Researcher: The target is a bacterial STAS/SEC14 domain-containing protein. Where does the nanobody sit on it?

Target: MSQVQLNQLLNGVTQLETADLERFAEQVNFLLAQRKTPSLPQSEAELLQQINRGLPEATQCRYDELRAKIRAESITPEEHQEFLFLVDMVEQADAERLQHLIELSQLRQVSLPLLMHQLGIHPPAVNV

Starting nanobody: EVQLVESGGGLVQPGGSLRLSCAASGFDFSEYAMYWVRQAPGKGLEWVATILRSTGTPYYVDSVKGRFTISRDNAKKSLYLQMNSLRAEDTAVYYCARGDDPGFLFGIYDPGPLYRGQGTLVTVSS

In silico complex, binder last:
Amino acid sequence: MSQVQLNQLLNGVTQLETADLERFAEQVNFLLAQRKTPSLPQSEAELLQQINRGLPEATQCRYDELRAKIRAESITPEEHQEFLFLVDMVEQADAERLQHLIELSQLRQVSLPLLMHQLGIHPPAVNV
Amino acid sequence: EVQLVESGGGLVQPGGSLRLSCAASGFDFSEYAMYWVRQAPGKGLEWVATILRSTGTPYYVDSVKGRFTISRDNAKKSLYLQMNSLRAEDTAVYYCARGDDPGFLFGIYDPGPLYRGQGTLVTVSS
Repeated sequence: MSQVQLNQLLNGVTQLETADLERFAEQVNFLLAQRKTPSLPQSEAELLQQINRGLPEATQCRYDELRAKIRAESITPEEHQEFLFLVDMVEQADAERLQHLIELSQLRQVSLPLLMHQLGIHPPAVNV
Repeated sequence: EVQLVESGGGLVQPGGSLRLSCAASGFDFSEYAMYWVRQAPGKGLEWVATILRSTGTPYYVDSVKGRFTISRDNAKKSLYLQMNSLRAEDTAVYYCARGDDPGFLFGIYDPGPLYRGQGTLVTVSS
């Protein structure tokens, strides 16, 4: 699925009423379960593509804008709620990326930390 | 100011259990993914576990899966690590941590530097 097609789906999802959104989420979860069992293992190339996909550009830009407003102490309550929604989307995307990293580590038979090092994914610095 | 205070460490025999706690203050705990990291003697920091803010979904480094359980209580602003079937290799100072921004340690968006507490020592030895 192209990035344009995904963005169109996401835009449609944001227009759903709560009940329809709940049904959509249930259908997505069902589809994922079917793909995972009895799915064939994903190829290494497909896993790498998914690991490197990134966020939609519009989502990334809006997240960065709202984060800057938090740091400047200029965010409105409405913008803060939007930011928390974007954080939930980022967390979900990160969880999916981690799942693909775990799958790739199993295919390569290496530990997750070693795989991440090999891919150039470095943990953040820790303040002392 | 952000404060994270770990407790519950101690000396335990192999196969034993410990429960670590982390008390958080100075920030909105419910808005952040939280982490446990550890540092074995003479080694660098190792990511151990993460728990997401929204779903509470846990993630673990392979070496602790099935033995460690991360959990959180947003009402008490507390993070926990239940450690079972402890091994000598689990000996380390354990740190509770959060990122500079909301986000996930290994995710698409970098959460910035981790802020951690002073740590709590876990020693697994006969």

Modeller: Across a helical face bearing Arg67, Glu91, Asp94 and Leu98, and along the target's C-terminal tail. Numbering is sequential in each chain. All structures and binding effects here are computed predictions, not measurements.

Researcher: What comes of changing the binder's tyrosine 59 to serine and phenylalanine 104 to leucine?

Modeller: A poorer predicted binder, so the start remains the baseline. Tyr59 in CDR2 and Phe104 in CDR3 both rest on target Leu98. Smaller side chains may cover it less well, but the variant's placement is uncertain.

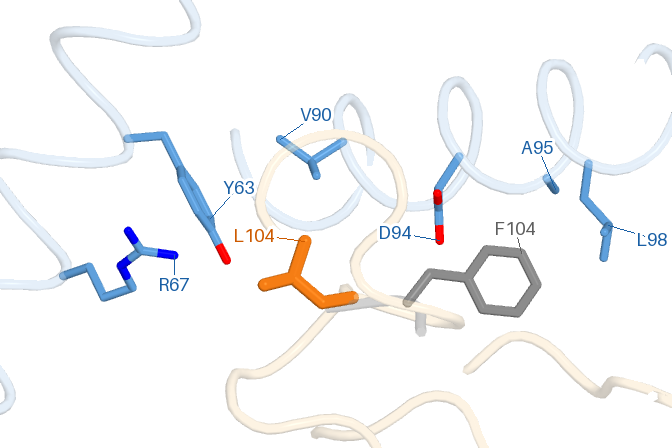
Phenylalanine 104 (gray) to leucine (orange), with target residues including Asp94 and Leu98 in blue. Throughout, dashed lines are the polar contacts of just the one model drawn; the text follows the consensus of the predictions, so the two can differ.

Researcher: And isoleucine 108 to arginine with tyrosine 115 to proline?

Modeller: That comes out far behind in the prediction. Binder Ile108 nestles against target Gly54, Leu55 and Ala93, probably a poor home for a charge, while Tyr115 only grazes target Asn127. No reliable pose shows the new contacts.

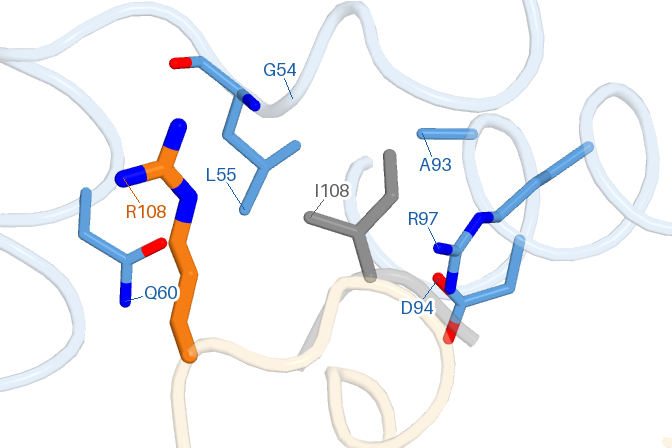
Isoleucine 108 to arginine, overlaid on the earlier pose, near target Leu55 and Ala93.

Researcher: In CDR2, leucine 52 to glycine and tyrosine 59 to aspartate?

Modeller: Predicted to be very damaging. The original residues lie against the target's Glu91, Ala95 and Leu98. The variant cannot be placed confidently, but lost bulk and added negative charge near an acidic helix are plausible causes.

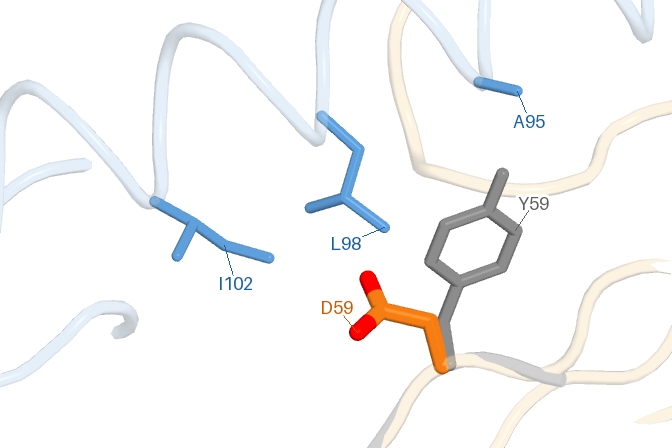
Tyrosine 59 to aspartate, overlaid on the earlier pose, near target Ala95 and Leu98.

Researcher: In CDR3, aspartate 100 to glutamate and aspartate 110 to asparagine?

Modeller: This is a better predicted binder and becomes the baseline. Binder Glu100 keeps the salt bridge to target Arg71, while position 110 gives up a faint touch on target Arg67. The contacts don't clearly explain the gain.

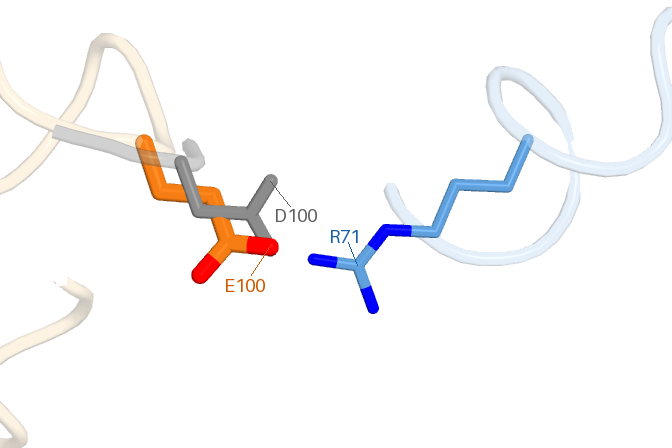
Aspartate 100 to glutamate, beside target Arg71.

Researcher: What about proline 102 to histidine, glycine 103 to serine and proline 113 to glycine?

Modeller: They come out ahead in the prediction and carry forward. In a shifted pose, binder His102 keeps proline's packing on target Phe83 and Val87 and adds hydrogen bonds to Tyr63. Binder Ser103 gains one to target Asp94, while position 113 releases the tail. The new bonds may help, though no change is isolated.

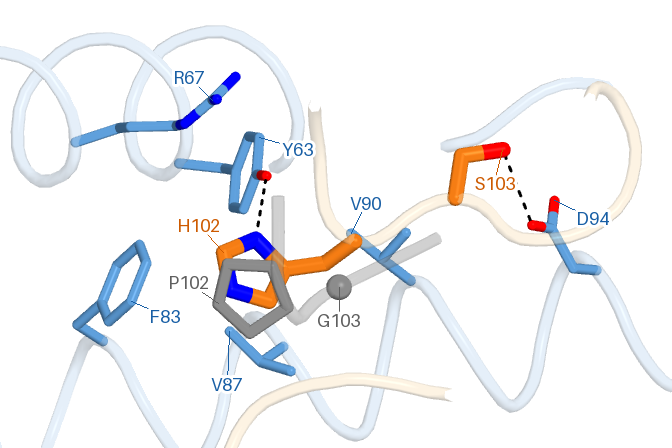
Proline 102 to histidine and glycine 103 to serine, near target Tyr63, Phe83 and Asp94.

Researcher: Alanine 33 to lysine, arginine 53 to tyrosine and leucine 105 to asparagine?

Modeller: A much poorer predicted binder, with no dependable pose. This round removes binder Arg53, which pairs with target Asp88, and Leu105, which covers target Leu98. Either loss could matter, as could crowding from lysine in CDR1.

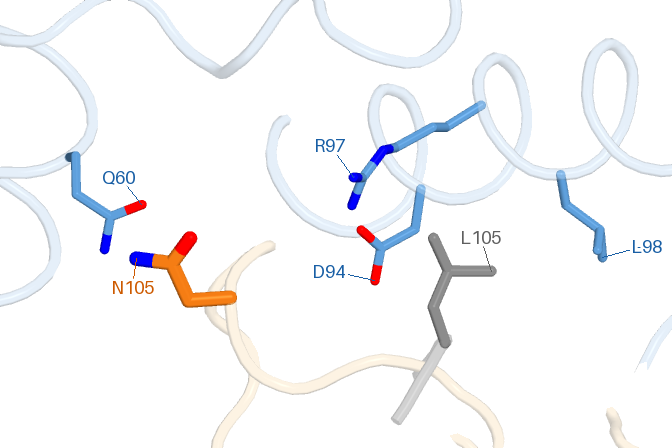
Leucine 105 to asparagine, overlaid on the earlier pose, near target Asp94, Arg97 and Leu98.

Researcher: How do aspartate 101 to tyrosine and leucine 105 to arginine fare?

Modeller: They fall far behind in the prediction. Leucine lies against target Asp94, Arg97 and Leu98, whereas arginine merely brushes Arg97 in a shifted pose. Binder Tyr101 leans on target Arg67, which aspartate only grazes. A more positive loop may sit badly among these arginines.

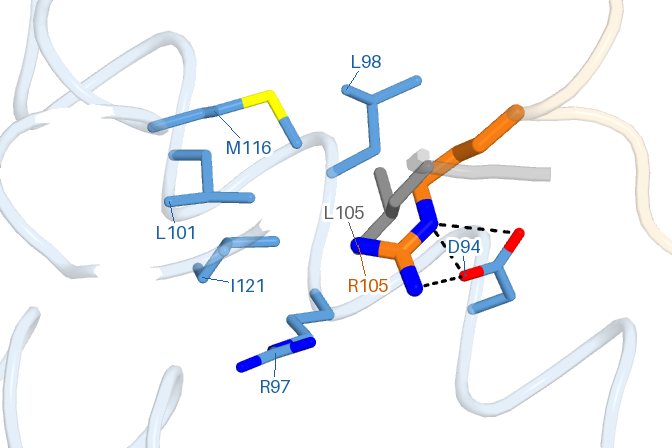
Leucine 105 to arginine, near target Asp94, Arg97 and Leu98.

Researcher: Alanine 33 to arginine with serine 54 to arginine?

Modeller: The pair is predicted to be severely damaging. Binder Ser54 hydrogen-bonds to target Glu91, with binder Ala33 close by. Arginines may be too bulky here despite their complementary charge, although the new arrangement is unresolved.

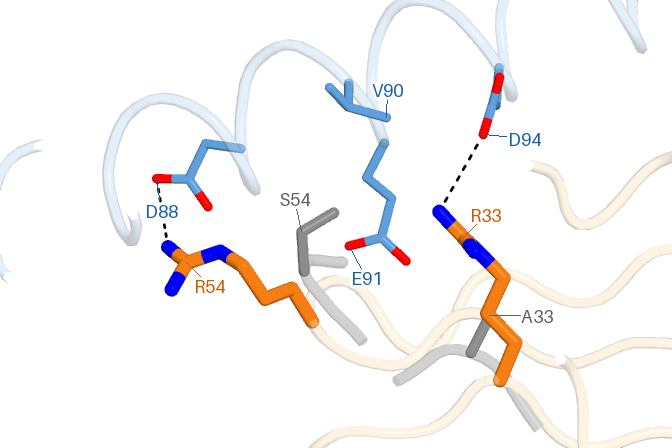
Serine 54 and alanine 33 to arginine, near target Asp88 and Glu91.

Researcher: Histidine 102 to glycine, with asparagine 110 back to aspartate?

Modeller: That is a poorer predicted binder. Glycine loses histidine's hydrogen bonds to target Tyr63 and its packing against Phe83 and Val87. Binder position 110 has no lasting contact either way, so the missing ring is the likelier cause.

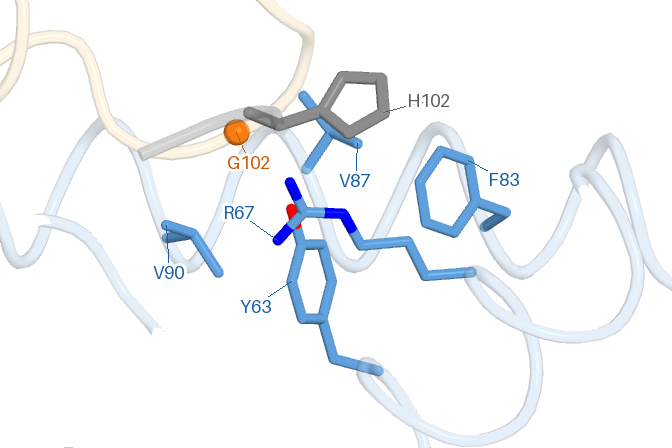
Histidine 102 to glycine, near target Tyr63, Phe83 and Val87.

Researcher: Tyrosine 59 to leucine and leucine 105 to isoleucine?

Modeller: The prediction puts them behind. Binder Ile105 keeps leucine's partners and adds a backbone hydrogen bond to target Asp94, but Leu59 scarcely reaches target Leu98, and binder Phe104 slips off it. Thinner coverage of that leucine may be the cost.

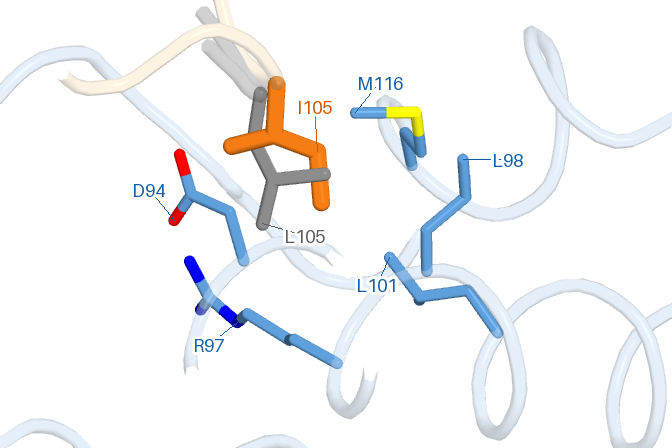
Leucine 105 to isoleucine, near target Asp94, Arg97 and Leu98.

Researcher: What of leucine 52 to histidine and phenylalanine 104 to isoleucine?

Modeller: They make a far poorer predicted binder. Binder His52 stays against target Glu91 and adds a hydrogen bond to its backbone. However, phenylalanine spans target Glu91, Asp94, Ala95 and Leu98, while isoleucine retains only Asp94, suggesting the broad ring matters.

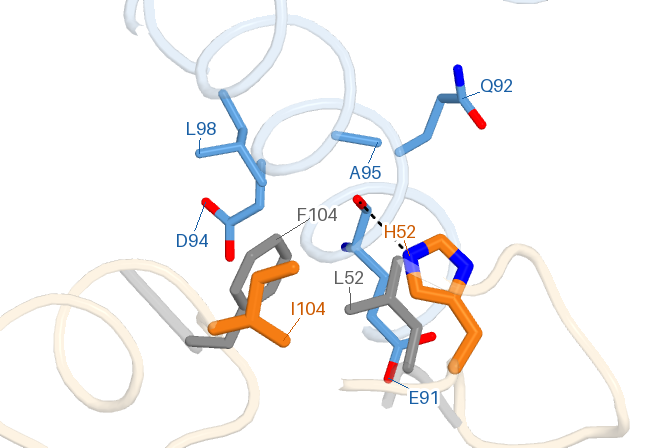
Phenylalanine 104 to isoleucine and leucine 52 to histidine, near target Glu91, Asp94 and Leu98.

Researcher: Tyrosine 59 to methionine, phenylalanine 104 to lysine and tyrosine 109 to leucine?

Modeller: Heavily damaging, by the prediction. Methionine still reaches target Leu98, but lysine abandons the ring's packing and just skims target Asp94. Leucine keeps contact with target Met116 but lacks tyrosine's hydrogen bond to target His122.

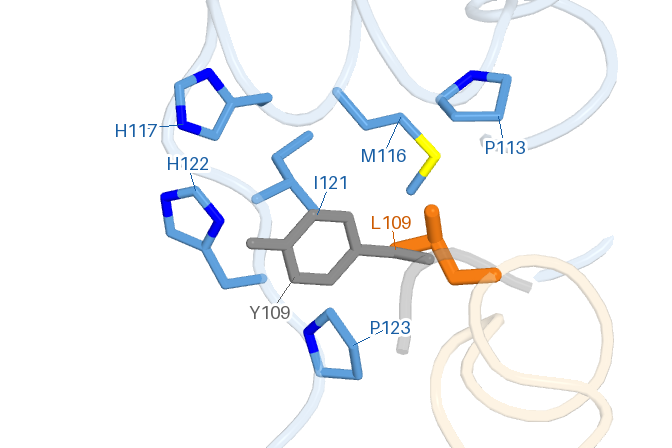
Tyrosine 109 to leucine, near target Met116, His122 and Pro123.

Researcher: Leucine 105 to phenylalanine and tyrosine 109 to glycine?

Modeller: These are predicted to be advantageous and join the baseline. The pose shifts, taking binder position 105 from the helix to target Pro123 and Pro124, good partners for an aromatic ring. Position 109 leaves target Met116 and His122 for a backbone hydrogen bond with target Gln60. Glycine's flexibility may allow this rearrangement.

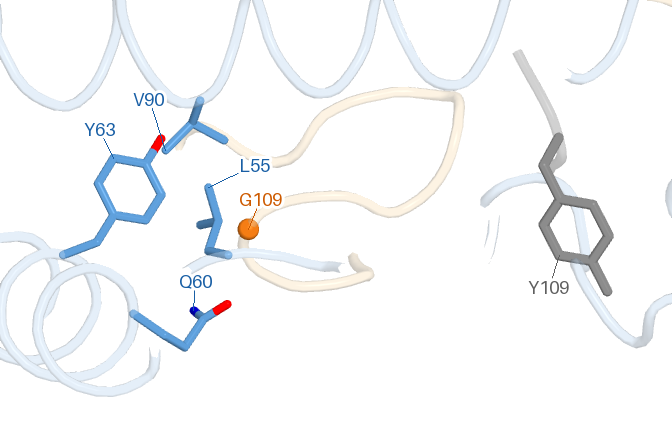
Tyrosine 109 to glycine, with the old binder overlaid on the new pose, near target Gln60 and Tyr63.

Researcher: Aspartate 101 to glycine and glycine 112 to glutamate?

Modeller: This round comes out far behind in the prediction. Binder Asp101 forms salt bridges with target Arg67 and Arg71; glycine loses both, and Glu112 recovers only the first. Binder Ser54 also loses its hydrogen bonds to target Glu91. The acid's location seems to matter.

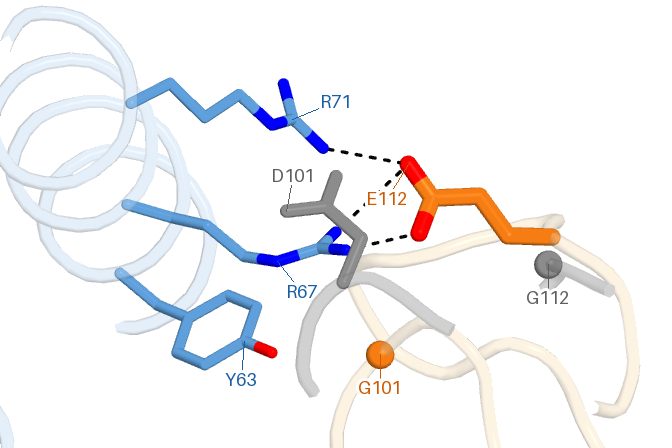
Aspartate 101 to glycine and glycine 112 to glutamate, near target Arg67 and Arg71.

Researcher: Phenylalanine 106 to arginine and glycine 113 to alanine?

Modeller: The result is a much poorer predicted binder. Phenylalanine sits against target Asp94, Leu98 and Met116, whereas arginine, in a shifted pose, only grazes His122. Binder position 113 stays marginal, so lost hydrophobic packing is the probable cause.

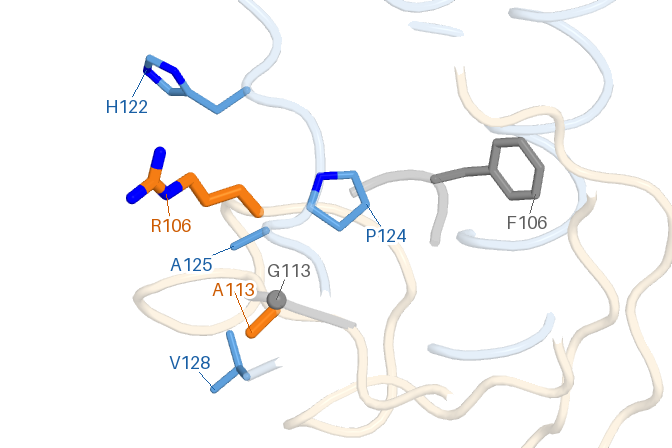
Phenylalanine 106 to arginine and glycine 113 to alanine, with the old binder overlaid on the new pose, near target His122 and Pro124.

Researcher: Where does that leave the design?

Modeller: The best is the baseline carrying Glu100, His102, Ser103, Phe105, Gly109, Asn110 and Gly113, all in CDR3. It is a far better predicted binder than the start, with a confidently modelled interface.

Final nanobody: EVQLVESGGGLVQPGGSLRLSCAASGFDFSEYAMYWVRQAPGKGLEWVATILRSTGTPYYVDSVKGRFTISRDNAKKSLYLQMNSLRAEDTAVYYCARGEDHSFFFGIGNPGGLYRGQGTLVTVSS

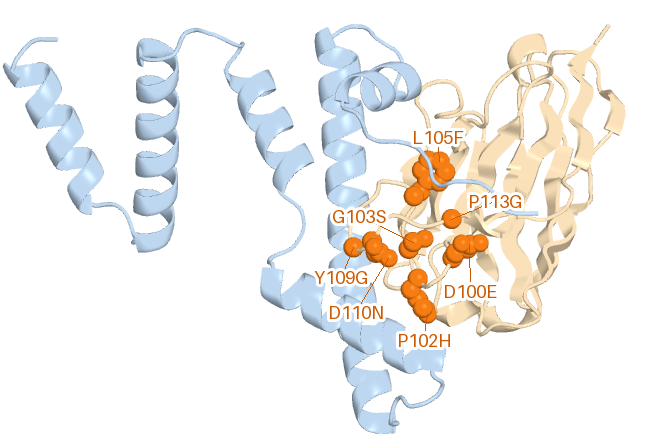
The final complex, target pale blue and binder pale orange, with changed side chains as orange spheres.

Researcher: What does this target want from a binder?

Modeller: The predictions favor aromatic side chains at binder positions 59, 104 and 106 along the target helix bearing Asp94 and Leu98. They also favor histidine at 102 by target Tyr63 and Phe83, a hydrophobic residue at 108 by target Leu55, and Phe105 on the tail's prolines, together with Gly109. For polar contacts, they favor Asp101 facing target Arg67 and Arg71, Arg53 facing target Asp88, and a small Ser54 at target Glu91.

They disfavor trimming those rings, putting charges on hydrophobic contacts, and crowding positions 33 and 54 with long basic residues. Since every round combines changes, each single-position preference remains an inference.